Researcher: The target is the molybdenum ABC transporter ATP-binding protein from Beijerinckiaceae.

Target sequence: MSGENRPDIKTLASLVFEDGERANFIVEAFVAELSAEGYRLGGVIQLTEAAQSCDCRDTELRNVETGQTFSILQDLGRQSQSCRVDPGAIARAAGEIAGALERSPDLLFINRFGKLEIEGKGLYAEIGAAAMAGVPTLVCVPMRFLGAWRNFTMGLDEELPCSAEALRRWWSAFAVGGAVATIRAGAAS

Starting minibinder: SRLRRLLRSPRGRRLNRRFMRHFRRVLRRRGSFRRIFASPNNIFFHVIARAFGLSPEDLIDLA

Folding the sequences together gives this model.
């Protein structure tokens, strides 16, 4: 028993990325893989091929339970020099994440920890609710906000490099031998 | 403090066990309690405020 590995399995994980398109691709593939394996997934992810994006970034989201997609950017007309987050779309994402959490998914996805969350807005309350419930949850975190993320979580999460292998390894710690079902039963309280 | 009493109450003890185990581990480090409750910009502050139905101002005052 020397060198005993006793890390508490952390239900909150962050996928820390520099390249958002790569992160989106990896997460989309992970969702597809877990769904094909029969896991119940919830929450929202960011897509790699969002339609009609501005110069800022691709911001189309997908609800992983329903497959429905929606943009988080306001349509300010074709001549706009800036992208603006649609407050209604953010509220929709928050509601869909909260609703999914009530259904106790095997894995909950929260698309980003970004500038809104750093300011105490956006989805930060949903991240806290997921952590409190003990539902396995993945949050994508831009590297440039990692300092703020660490201040927010104070070590509650497991930080993952942006790779499919890191995601699968983390997930396997829950899923093998029914560990995910055990975590879900404890979180229902 | 009054907050410590609240966290030890039956309601506080019913919070998610894994979350609370990690929270207690963080609290064992000197200064962590003050850091968590002097500023509302951390996950533990937000979770505790929500769990007990407290405004940020009320939670700060209890700490």
């Amino acid at each position: 028993m020397s060198g005993e590995n006793r890390p508490d399995i952390k239900t909150l994980a962050s996928l820390v990325f520099e390249d958002g398109e790569r992160a989106n691709f990896i997460v989309e593939a992970f969702v597809a893989e877990l769904s094909a394996e029969g896991y119940r997934l919830g929450g929202v992810i960011q897509l790699t091929e969002a339609a009609q994006s501005c110069d800022c970034r691709d911001t189309e989201l997908r609800n992983v339970e329903t497959g429905q997609t929606f943009s988080i950017l306001q349509d300010l007309g074709r001549q706009s020099q800036s992208c603006r987050v649609d407050p209604g779309a953010i509220a929709r994402a928050a509601g869909e994440i909260a609703g999914a959490l009530e259904r106790s998914p095997d894995l909950l996805f929260i698309n980003r920890f970004g500038k809104l969350e750093i300011e105490g807005k956006g989805l930060y309350a949903e991240i806290g609710a997921a952590a409190m419930a003990g539902v396995p949850t993945l949050v994508c975190v831009p590297m440039r906000f990692l300092g703020a993320w660490r201040n927010f979580t104070m070590g509650l999460d497991e930080e993952l490099p942006c790779s499919a292998e890191a995601l699968r390894r983390w997930w396997s710690a829950f899923a093998v031998g029914g560990a995910v079902a055990t975590i879900r039963a404890g979180a229902a309280s | 403090s009054r907050l410590r009493r609240l966290l030890r109450s039956p309601r506080g003890r019913r919070l998610n066990r894994r979350f609370m185990r990690h929270f207690r581990r963080v609290l064992r480090r000197r200064g962590s309690f003050r850091r968590i409750f002097a500023s509302p910009n951390n996950i533990f502050f937000h979770v505790i405020a929500r769990a007990f139905g407290l405004s940020p101002e009320d939670l700060i005052d209890l700490a």

Modeller: All structures and effects here are computed by a prediction model, not measured, and real binding may differ.

Researcher: What does N42W do in the binder?

Modeller: Predicted binding is much weaker. Asn42, in a binder loop, rests against the target's Met154, while the tryptophan mutant cannot be placed with confidence. The large ring may not fit there.

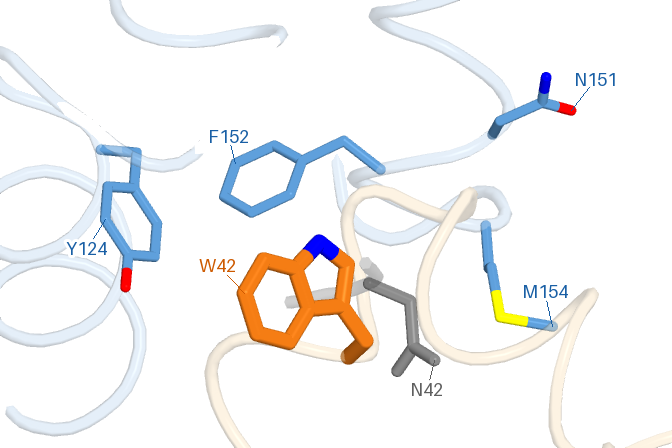
N42W laid onto the earlier pose near Tyr124, Asn151, Phe152 and Met154, with the old side chain gray, the new one orange and target residues blue. Each close-up shows one of several predicted models, with close polar atoms joined by dashes; the text follows the consensus of the predictions, so the two can differ.

Researcher: And N16W?

Modeller: It is predicted to destabilize the complex. The binder's loop residue Asn16 touches the target's Met132 and Ala133 and hydrogen-bonds to the Ala133 backbone. Tryptophan leaves the pose uncertain, perhaps because it is too bulky for such a close approach.

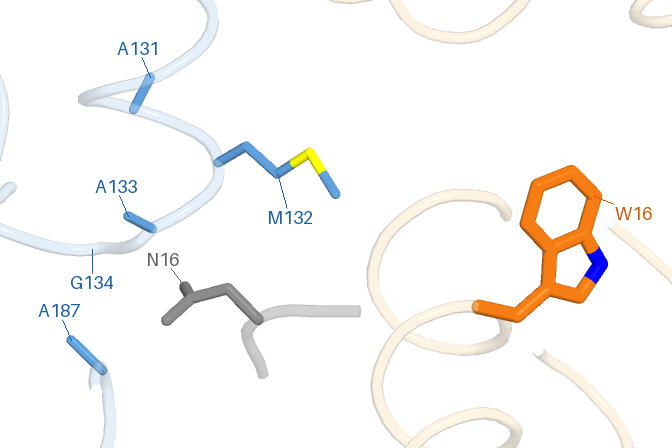
N16W laid onto the earlier pose, near target residues 131–134.

Researcher: What about N42S?

Modeller: Predicted affinity is about the same, so the starting design stays. Ser42 gives up the target's Met154 but forms a backbone hydrogen bond to its Tyr124, as does binder Asn41. Binder Val26 reaches Met154, while Asn16 and Phe44 lose contacts. Gains and losses seem to cancel.

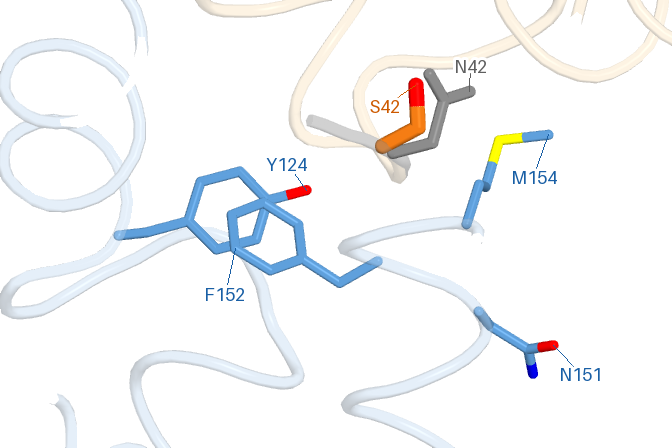
N42S with the target's Tyr124, Asn151, Phe152 and Met154.

Researcher: How does N42H fare?

Modeller: This mutant is inferior by the score, and has no reliable pose. With both rings doing worse and serine tolerated, binder position 42 appears to prefer a small side chain.

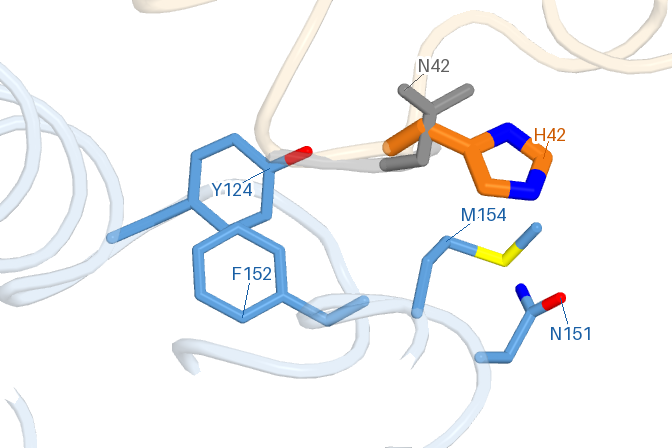
N42H with the target's Tyr124, Asn151, Phe152 and Met154.

Researcher: What happens with L15M?

Modeller: It is predicted to be harmless, but brings no gain and is not kept. Leu15, in a binder loop, lies against the target's Met132. Methionine only grazes that residue, and binder Phe19 loses touch with it, apparently at little cost.

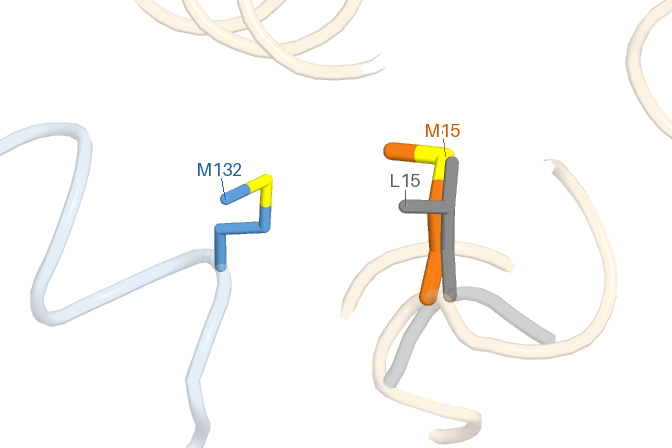
L15M beside the target's Met132.

Researcher: And R25N?

Modeller: Predicted binding is essentially unchanged, and arginine stays. Arg25, in the binder's third helix, forms a salt bridge with the target's Asp8, whereas asparagine makes no lasting contact. Either the bridge contributes little, or a new backbone hydrogen bond from binder Asn42 to target Tyr124 compensates.

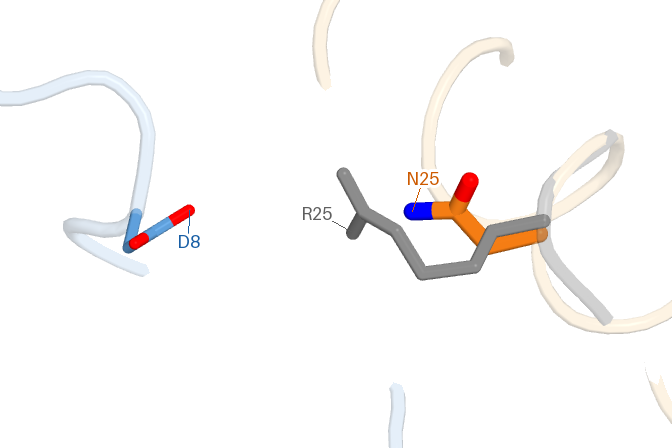
R25N beside the target's Asp8.

Researcher: What does R21H do?

Modeller: Predicted affinity rises, making this the running best. In the same helix, Arg21 also forms a salt bridge with target Asp8, while histidine lies against both Pro7 and Asp8. Binder Arg18 gains the target's Pro7, Ile9 and a hydrogen bond to the Arg6 backbone, although binder Leu15 and Asn16 lose contacts. A closer fit to this target loop may outweigh the charge pair.

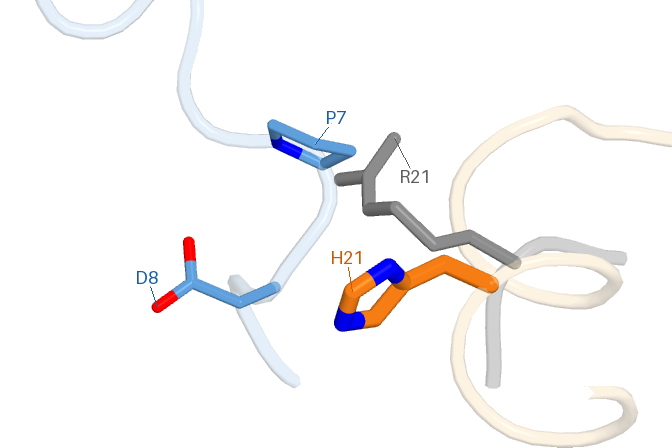
R21H with the target's Pro7 and Asp8.

Researcher: How about R50I?

Modeller: The substitution is predicted to be harmful. Arg50, in the binder's fifth helix, leans on the target's Ala129 and Met132, while isoleucine only brushes Met132. Binder His22 and Pro40 also lose hydrogen bonds to the target. Arginine's long chain probably supplies reach that isoleucine lacks.

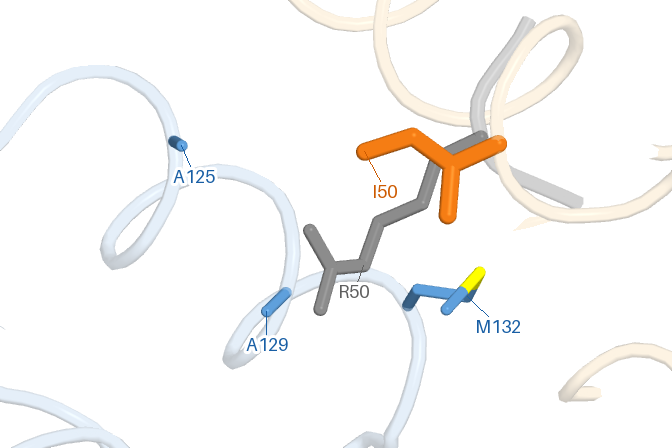
R50I near the target's Ala125, Ala129 and Met132.

Researcher: And L15I?

Modeller: It is superior by the score and joins R21H in the running best. Neither leucine nor isoleucine holds a steady target contact here, so local contacts don't explain it. The effect may be indirect, since binder Phe19 gains target Ala131 and binder Ala51 gains Met132.

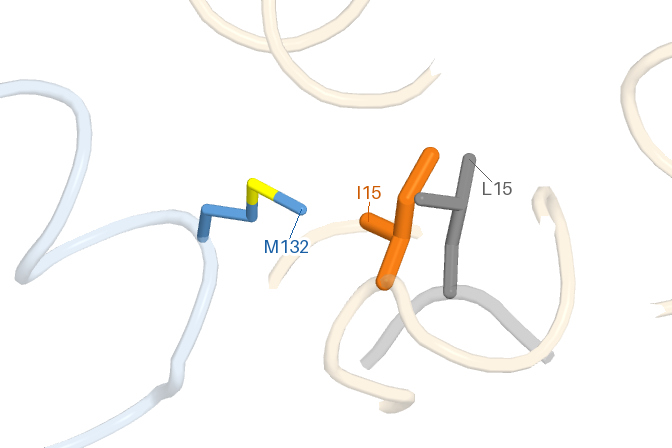
L15I near the target's Met132.

Researcher: What is the effect of F19H?

Modeller: Predicted affinity falls sharply. Phe19, in the binder's third helix, sits against the target's Ala131 and Leu156, and with histidine no dependable pose emerges. A polar ring probably suits this hydrophobic patch poorly.

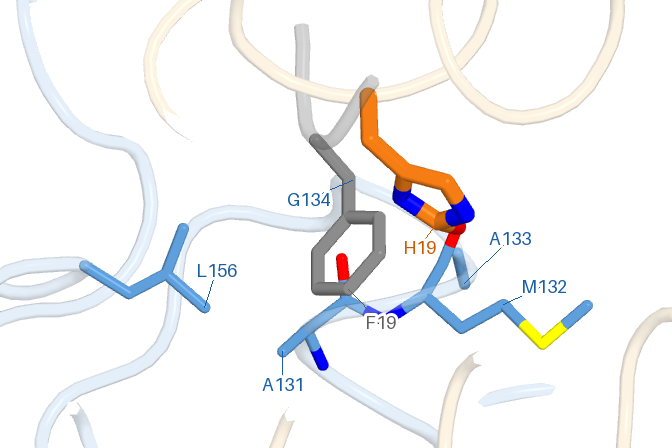
F19H with target residues 131–134 and Leu156.

Researcher: And R18M?

Modeller: It is predicted to destabilize the complex severely. The binder's neighboring Arg18 hydrogen-bonds to the target's Arg6 backbone and touches Pro7, Ile9 and Ile183. The mutant's placement is uncertain. Methionine retains a flexible chain but lacks the charged, hydrogen-bonding tip, which may be what matters.

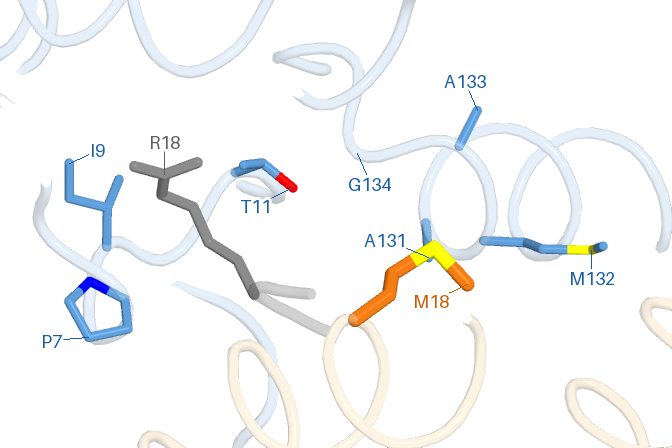
R18M laid onto the earlier pose, near the target's Pro7, Ile9, Thr11 and residues 131–134.

Researcher: What about N16D?

Modeller: Predicted binding is stronger, and the running best takes it on. Like asparagine, Asp16 touches the target's Ala133 and Gly134, but its backbone also hydrogen-bonds to that of Met132. Binder Ile15 now meets Met132, and binder Arg18 gains Thr11 and trades its Arg6 hydrogen bond for one to the Gly134 backbone. Unlike tryptophan, a compact polar residue seems to let this loop settle against the target.

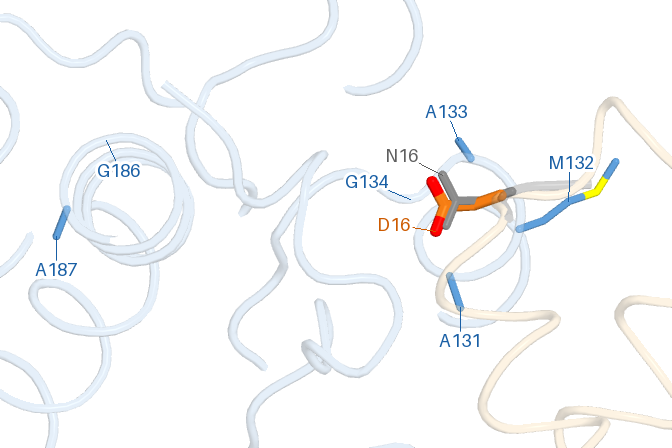
N16D near target residues 131–134, Gly186 and Ala187.

Researcher: How does H46L do?

Modeller: It is predicted to stabilize the complex and is carried forward. His46, in the binder's fifth helix, touches only the target's Tyr124, while leucine also reaches Gly128 and Phe152. Binder Arg50 regains Ala129 and Met132, though binder Ile43 leaves Gly128. Leucine likely fills the nonpolar space over the glycine better.

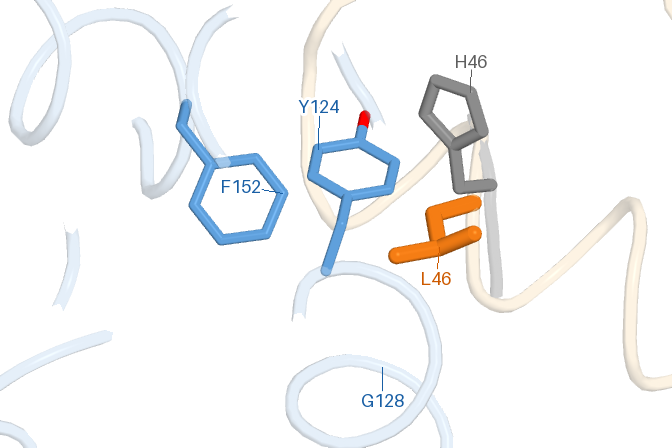
H46L with the target's Tyr124, Gly128 and Phe152.

Researcher: And F19Y?

Modeller: This mutant is far inferior by the score. Tyrosine keeps the target's Leu156 but loses Ala131, and a new contact from binder Asn42 to target Phe152 does not make up for it. Together with histidine, this suggests the site disfavors polar groups on the ring.

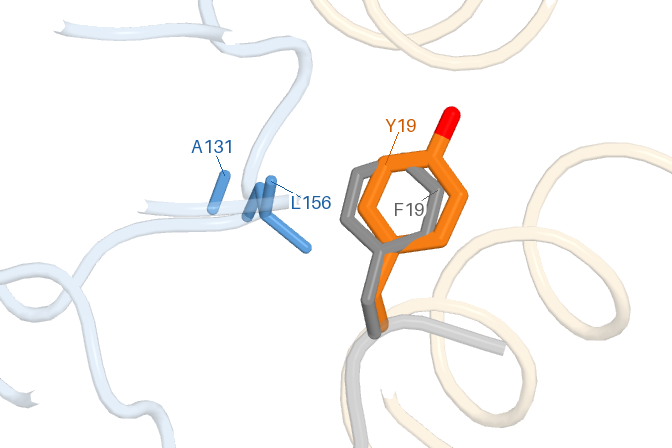
F19Y with the target's Ala131 and Leu156.

Researcher: What does S39D do?

Modeller: It is predicted to be helpful and enters the running best. Ser39, in a binder loop, has no persistent target partner, whereas aspartate hydrogen-bonds to the target's Asn151. Binder Asn42 also gains target Phe152. The carboxylate plausibly offers an acceptor where serine falls short.

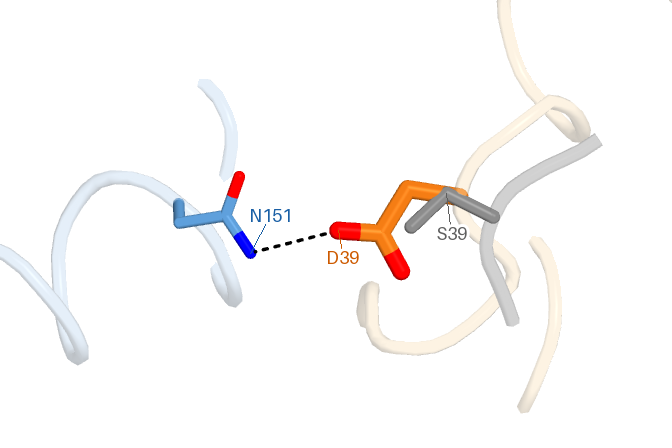
S39D beside the target's Asn151.

Researcher: And F44V?

Modeller: Predicted binding is weaker, so phenylalanine stays. Phe44, in the binder's fifth helix, spans the target's Met154 and Leu156, but valine reaches only Met154. Binder Ile43 loses Leu156 too, although Val26 picks it up. Valine seems too small to cover the patch.

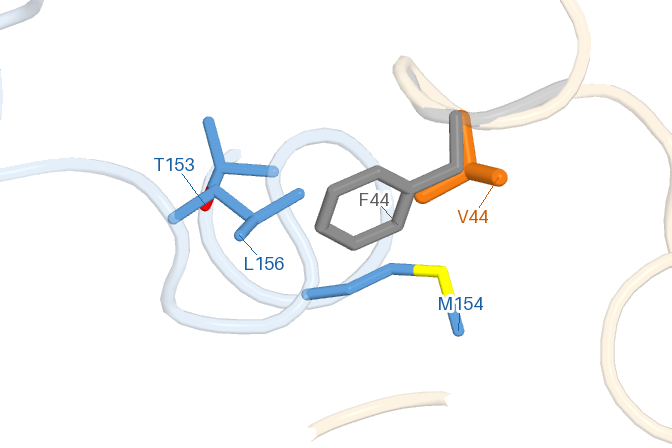
F44V with the target's Thr153, Met154 and Leu156.

Researcher: Which design is best overall?

Modeller: The one carrying L15I/N16D/R21H/S39D/H46L. Its predicted binding is much stronger than the starting design's, and its modelled interface is confident.

Final sequence: SRLRRLLRSPRGRRIDRRFMHHFRRVLRRRGSFRRIFADPNNIFFLVIARAFGLSPEDLIDLA

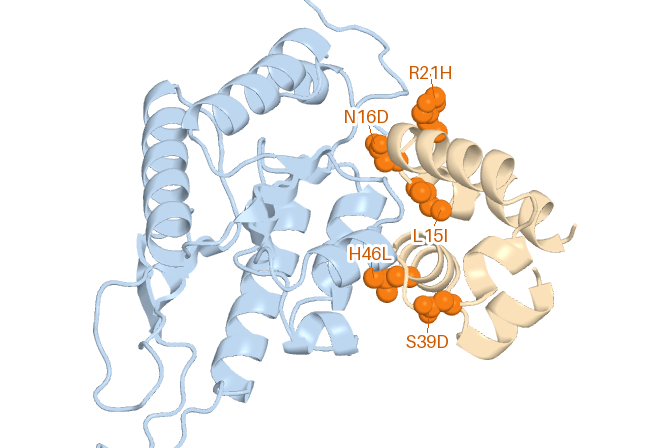
The final complex, with the target pale blue, the binder pale orange and side chains that differ from the start as orange spheres.

Researcher: What does this target want from a binder?

Modeller: The predictions favor hydrophobic cover for the target surface formed by Tyr124, Gly128, Ala131, Met132, Phe152, Met154 and Leu156. The binder supplies it with phenylalanines at 19 and 44, leucine at 46, isoleucine at 15 and the long chain of Arg50. Its Ile36, Ile43, Val47 and Ala51 also contribute contacts, though no substitution tests them.

Around that core, the predictions favor polar binder residues: Asp16 beside the target's Gly134, Asp39 facing its Asn151, and Arg18, His21 and the untested His22 along its loop from Pro7 to Thr11. Salt bridges to target Asp8 appear individually dispensable. In the binder, they argue against rings at 42, tryptophan at 16, polar rings at 19, methionine at 18, and shorter branched side chains at 44 and 50.